User: The target is an ESAT-6-like protein from Lachnospiraceae.

Target sequence: MGNKNMHLETKYLKEANKEFEKALKELTDIKIDIEQHKRLLYTVWVGKSRDEFEYQYNILFNKISDIKDALDDMYDMMVNAQAKYDEVDDDIRQKIVMSSK

Starting antibody Fv, with each chain numbered sequentially: VH: EVQLVESGGGLVQPGGSLRLSCSASGFIFSNRDMHWVRQVPGKGLVWISFTSDDGSSTAYADSVRGRFIISRDNAKNTLYLEMNNLRGEDTAVYYCARGSSSLTDWGQGTLVTVSS VL: DIQLTQSPDSLAVSLGERATINCKSSQSLLDLFGTETPLNWYQQRPGQPPRLLIHWASTRASGVPDRFSGSGFGTDFTLTITSLQAEDVAIYYCQQSLDYPRTFGQGTKLEIK

Advisor: All structures and binding effects here are computed, not measured, and may be mistaken.

User: Is VH Ser101→Ile a neutral change as far as binding goes?

Advisor: No, it's predicted to be detrimental. In CDR-H3, Ser101 hydrogen-bonds through its backbone to target Asp66. With isoleucine, the antibody cannot be placed on the target with confidence, so there are no new contacts to compare. A branched, greasy side chain may fit poorly in this polar spot. The starting design remains the current lead.

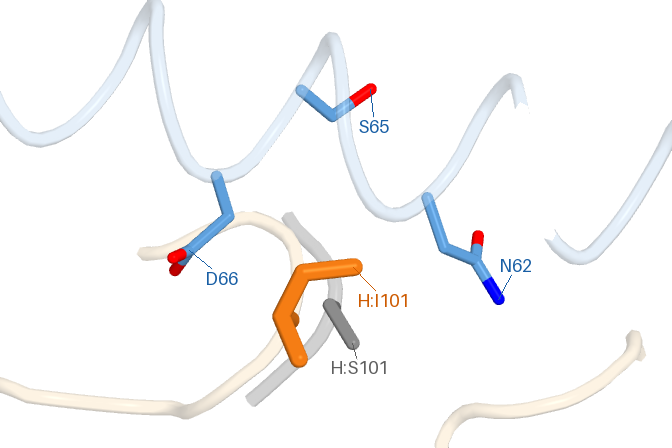
VH Ser101→Ile near target Asn62, Ser65 and Asp66, with the old side chain gray, the new one orange and target residues blue. Throughout, dashed lines are the polar contacts of just the one model drawn; the text counts only contacts that most of the models share.

User: Would VH Ile28→Thr + VL Asp31→Ser be a step backward for this binder?

Advisor: No, a predicted step forward. In CDR-H1, Thr28 gives up isoleucine's packing against target Tyr75 and Val79, but keeps the backbone hydrogen bond to Asp76 and adds one through its hydroxyl. In CDR-L1, Ser31 stays against target Ile59 and loses the salt bridge to Lys63. Nearby, VH Arg32 trades a salt bridge with target Asp76 for one with Asp69. Either mutation could account for the gain, and both enter the current lead.

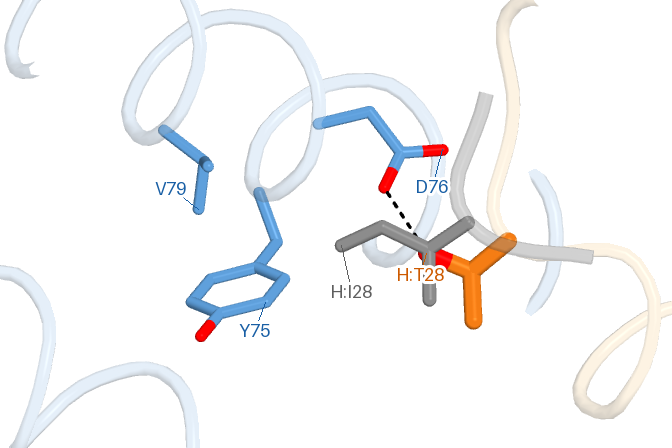
VH Ile28→Thr beside target Tyr75, Asp76 and Val79.

User: How would VH Thr28→Lys change the binder's engagement with the target?

Advisor: It leaves modelled engagement about unchanged. Threonine's hydrogen bonds to target Asp76 disappear, and lysine only grazes that residue, forming no salt bridge despite the opposite charge. Those bonds therefore seem dispensable. Thr28 stays.

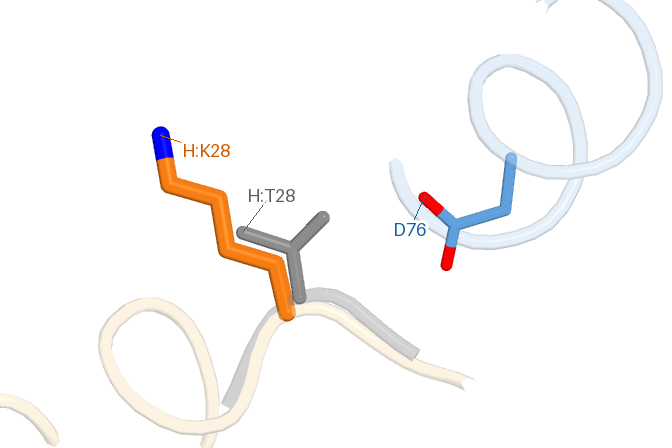
VH Thr28→Lys beside target Asp76.

User: Is VH Phe27→Asn + VL Phe33→Met neutral for binding?

Advisor: Yes, roughly neutral in the predictions. Asn27 in CDR-H1 rests against target Asp76, which phenylalanine hardly reached, while Met33 in CDR-L1 loses the aromatic ring's contact with target Leu60. Elsewhere, VH Asp53 gains a salt bridge to target Lys31 and VH Arg98 loses its pairing with target Asp73. The gains and losses may cancel, and neither mutation is kept.

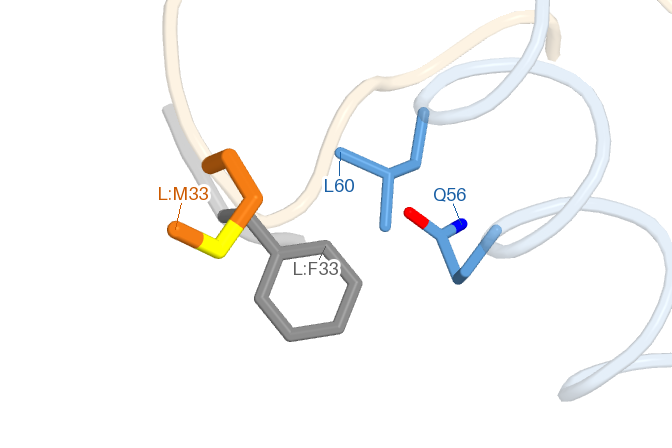
VL Phe33→Met near target Gln56 and Leu60.

User: Would VL Arg102→Phe be a step backward?

Advisor: No, the prediction is more like standing still. This CDR-L3 arginine only brushes target Asn62, and phenylalanine finds no lasting contact. Swapping a charge for a ring probably matters little so far out on the edge of the interface. Arg102 stays.

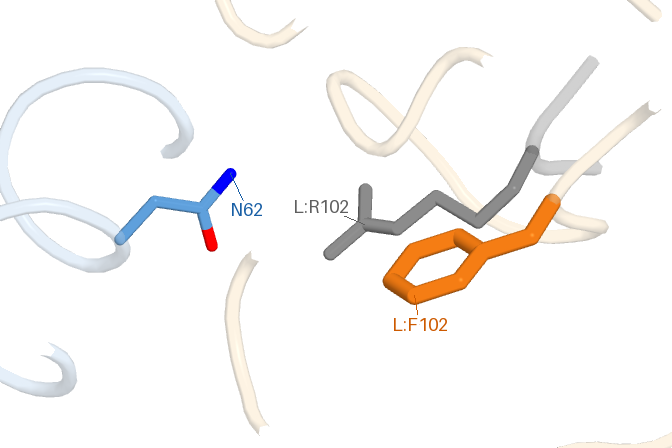
VL Arg102→Phe near target Asn62.

User: How would VH Asn31→Arg + VL Asp99→Met change engagement?

Advisor: They strengthen predicted engagement. Arg31 in CDR-H1 keeps the backbone hydrogen bond to target Lys68 and the contact with Asp72, and its long, positive side chain reaches Glu21 for a salt bridge. In CDR-L3, Asp99 scarcely met target Asn58, whereas Met99 lies against Tyr55, a suitable ring for a flexible hydrophobic side chain. The pair comes out ahead even though VL Ser28 and Leu30 lose backbone hydrogen bonds to that tyrosine. The credit cannot be divided, and both join the current lead.

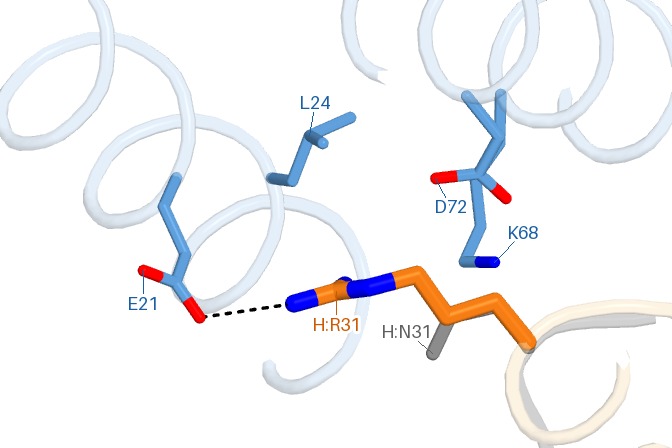
VH Asn31→Arg among target Glu21, Leu24, Lys68 and Asp72.

User: Is VL Thr37→Ser + VL Met99→Gln a neutral change?

Advisor: Yes, it's computed to be about neutral. Neither residue at position 37 in CDR-L1 holds a target contact. Gln99 only skims target Tyr55 and Asn58, giving up methionine's packing, while VH Arg31 gains a salt bridge to target Asp72. The methionine contact looks less than essential, but the current lead is unchanged.

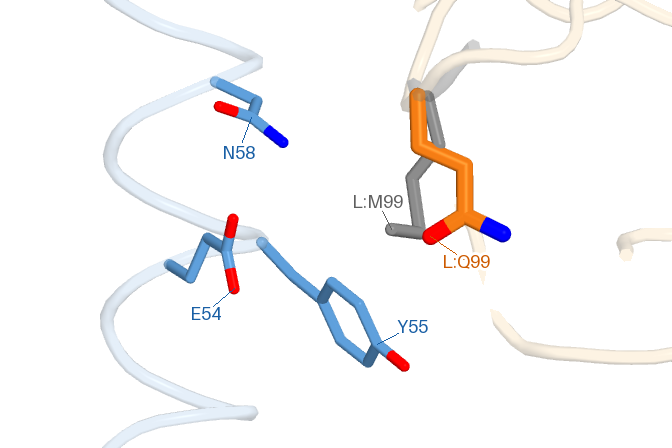
VL Met99→Gln near target Glu54, Tyr55 and Asn58.

User: Would VH Gly99→Leu set this binder back?

Advisor: Yes, predicted binding worsens. This CDR-H3 glycine is only just in reach of target Asp69, and leucine presses against it. Meanwhile VH Ser100 loses contact with target Ser65, and VL Pro38 with target Ile59. A hydrophobic group is a poor partner for a carboxylate, and its bulk may also shift the loop. Gly99 stays.

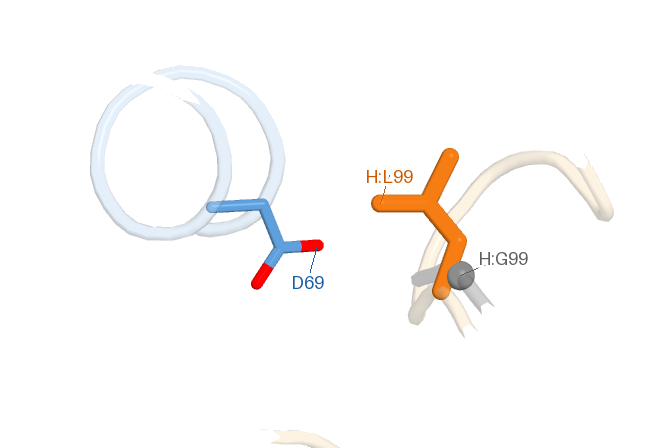
VH Gly99→Leu beside target Asp69.

User: What would VL Pro38→Gly + VL Leu98→Tyr do to engagement?

Advisor: They weaken it in the model. Replacing the CDR-L1 proline with glycine removes its contact with target Ile59. Tyr98 in CDR-L3 still sits against target Tyr55 and Ile59, but lacks the backbone hydrogen bond that leucine made to Asn58. VL Trp56 also slips off Ile59. Poorer coverage of that hydrophobic residue is a plausible cause, though neither mutation can be blamed alone. Both are dropped.

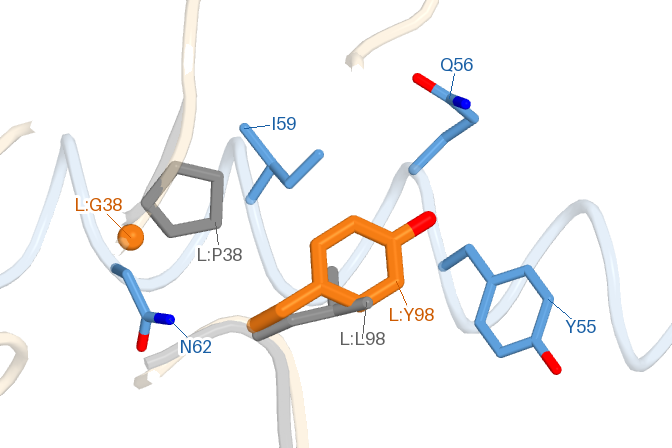
VL Leu98→Tyr and VL Pro38→Gly around target Tyr55, Gln56, Ile59 and Asn62.

User: Is VH Thr28→Tyr + VL Leu29→Gly neutral as far as binding goes?

Advisor: Yes, the predicted effect is about neutral. Tyr28 replaces the hydrogen bonds to target Asp76 with packing against Tyr75 and Asp76. Position 29 in CDR-L1 stays at the fringe of target Ile59 as either leucine or glycine. Elsewhere, VH Asp33 gains a salt bridge to target Lys31, while VL Phe33 and Pro38 lose hydrophobic contacts. VH position 28 again appears tolerant, and neither mutation is adopted.

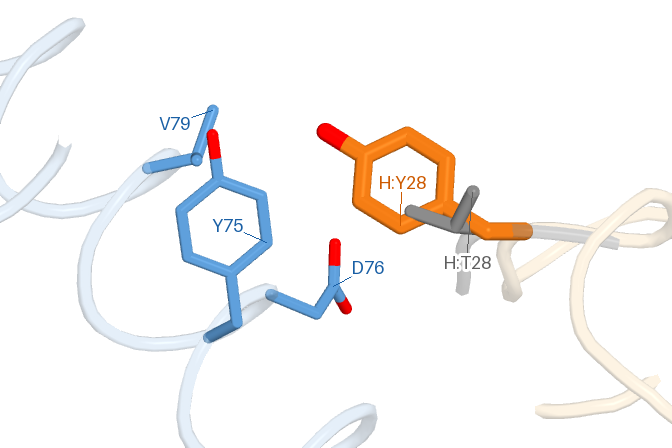
VH Thr28→Tyr beside target Tyr75, Asp76 and Val79.

User: Would VH Ser101→Tyr + VL Leu29→Ile be a step backward?

Advisor: Yes, predicted binding worsens greatly. Tyr101 lies against target Asn62 and Asp66 but loses serine's backbone hydrogen bond to Asp66. Ile29 gains a backbone hydrogen bond to target Tyr55, while VH Arg31 switches its salt bridge from target Glu21 to Asp72. The mutations are not separated, but the earlier isoleucine result at VH 101 suggests that bulk there is the problem. The current lead stands.

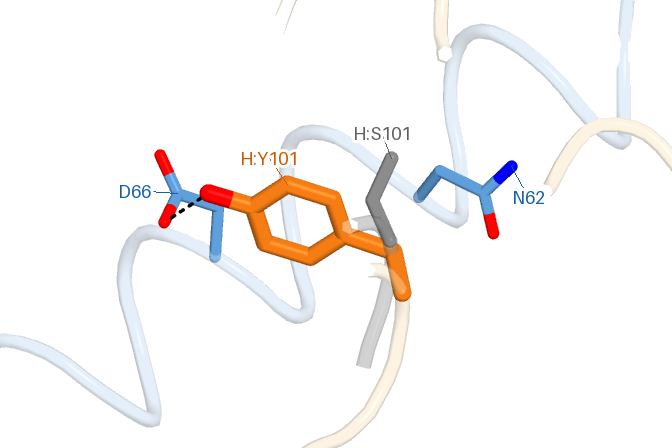
VH Ser101→Tyr beside target Asn62 and Asp66.

User: How would VH Ser52→Asn change the binder's engagement?

Advisor: It strengthens computed engagement. The CDR-H2 serine has no consistent target contact, whereas asparagine reaches target Glu35 and hydrogen-bonds to it. The longer side chain probably helps by bringing an amide donor up to the carboxylate. Around it, VH Asp33 gains a salt bridge to target Lys31, and VH Arg31 contacts target Thr28 and pairs with Asp72. Asn52 joins the current lead.

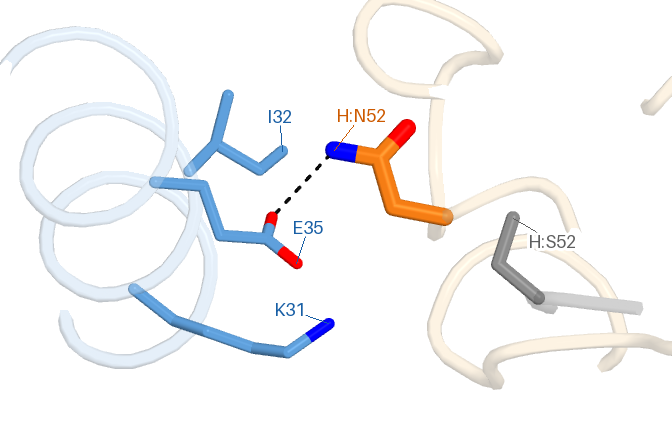
VH Ser52→Asn near target Lys31, Ile32 and Glu35.

User: Is VL Leu32→Ala a neutral change?

Advisor: Yes, it's predicted to be essentially neutral. Like leucine, alanine at this CDR-L1 position nestles against target Gln56 and hydrogen-bonds to it through the backbone. The rest of the leucine side chain apparently adds little. Leu32 is retained.

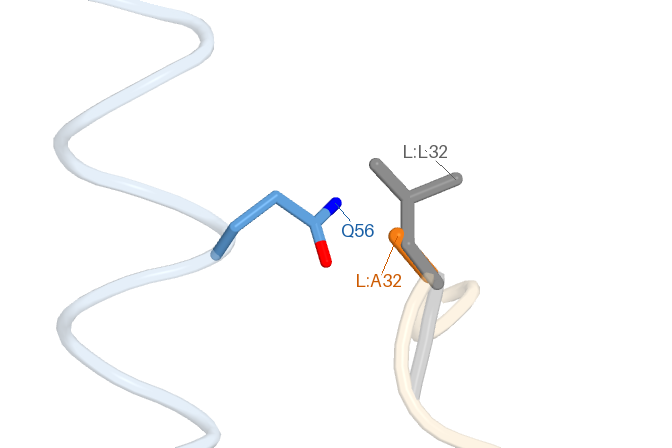
VL Leu32→Ala beside target Gln56.

User: Would VH Asp53→Tyr + VL Arg102→Phe be a step backward?

Advisor: Yes, binding is expected to worsen. Asp53 in CDR-H2 forms salt bridges with target Lys31 and Lys68. Tyrosine keeps its contacts with target Thr28 and Ile32 and removes a like charge near Glu35, but cannot replace those bridges. Phe102 again finds no stable partner. Since that mutation was neutral alone on an earlier lead, losing the aspartate is the likelier cause. Neither is kept.

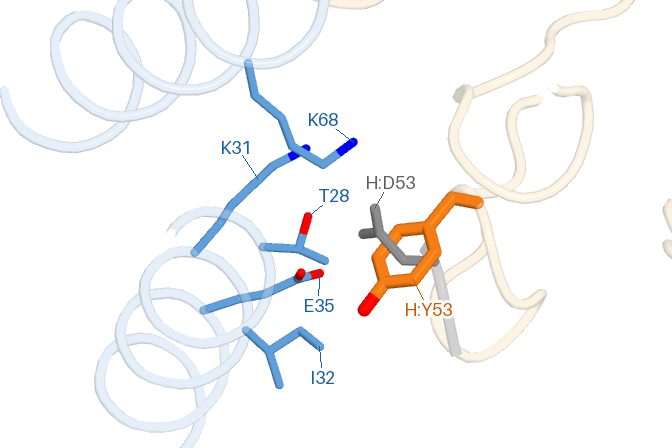
VH Asp53→Tyr among target Thr28, Lys31, Ile32, Glu35 and Lys68.

User: How would VH Asn52→Ser + VL Met99→Gln affect engagement?

Advisor: They weaken predicted engagement. Returning to serine removes the hydrogen bond to target Glu35, and glutamine loses methionine's contact with target Tyr55. The bridge from VH Asp33 to target Lys31 goes too. Gln99 was tolerated in an earlier pair and Asn52 helped on its own, so the reversion probably explains most of the decline. The current lead keeps Asn52 and Met99.

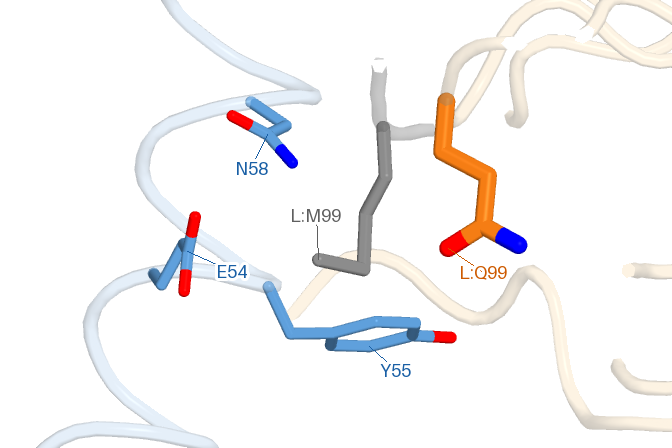
VL Met99→Gln near target Glu54, Tyr55 and Asn58.

User: Is VH Thr28→Trp + VH Ser101→Arg neutral for binding?

Advisor: No, it's predicted to be severely detrimental. In the current lead, Thr28 hydrogen-bonds to target Asp76, while Ser101 touches target Asn62 and bonds to Asp66 through both backbone and hydroxyl. The variant yields no reliable binding arrangement, so contacts cannot explain the result. Position 28 has accepted large residues and position 101 has not, which casts suspicion on the arginine without clearing the tryptophan. Both are dropped.

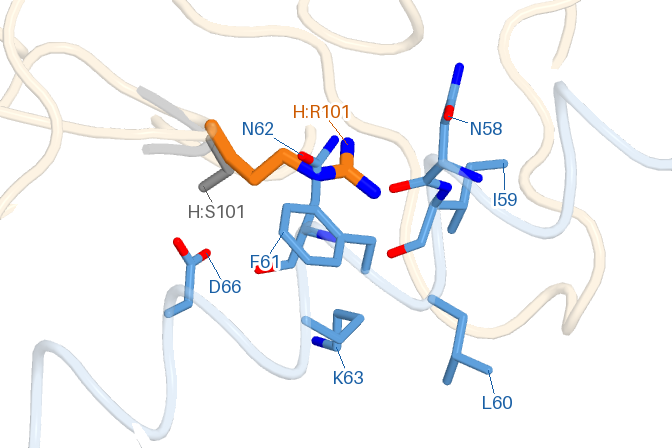
VH Ser101→Arg laid onto the earlier design's pose, near target residues including Asn62, Lys63 and Asp66.

User: Which design is best overall?

Advisor: The current lead, which carries VH Ile28→Thr + VH Asn31→Arg + VH Ser52→Asn + VL Asp31→Ser + VL Asp99→Met. Its predicted binding is far better than the starting design's, with moderate confidence in the modelled interface.

Final sequence: VH: EVQLVESGGGLVQPGGSLRLSCSASGFTFSRRDMHWVRQVPGKGLVWISFTNDDGSSTAYADSVRGRFIISRDNAKNTLYLEMNNLRGEDTAVYYCARGSSSLTDWGQGTLVTVSS VL: DIQLTQSPDSLAVSLGERATINCKSSQSLLSLFGTETPLNWYQQRPGQPPRLLIHWASTRASGVPDRFSGSGFGTDFTLTITSLQAEDVAIYYCQQSLMYPRTFGQGTKLEIK

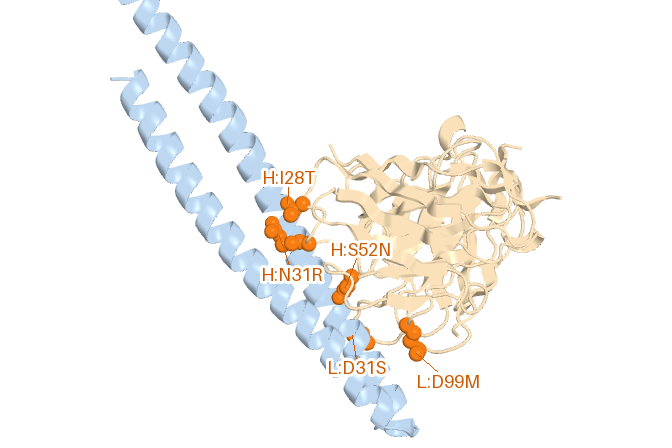
The whole final complex, with the target pale blue, the binder pale orange and side chains that differ from the start as orange spheres.

User: What does this target want from a binder?

Advisor: The predictions favor charged and polar partners from VH. Arginines at VH 31, 32 and 98 meet the target's acidic Asp69, Asp72 and Asp73. Aspartates at VH 33 and 53 pair with target Lys31, with Asp53 also reaching Lys68. An amide at VH 52 bonds to target Glu35, the one improvement traced to a single mutation. CDR-H3 does best with small residues, Gly99, Ser100 and Ser101, close to target Asp66 and Asp69.

From VL, they favor hydrophobic cover for target Tyr55 and Ile59, supplied by Pro38, Trp56, Leu98 and, less critically, Met99, alongside backbone hydrogen bonds to target Gln56, Asn58 and Asn62. VH 28 and VL 32 and 102 appear more forgiving.

The predictions argue against bulk at VH 99 or 101, even a positive residue near target Asp66, and against shortening VH Asn52 to serine. With less certainty, because the mutations came in pairs, they also discourage removing the charge at VH 53 or disturbing VL Pro38 and Leu98 together.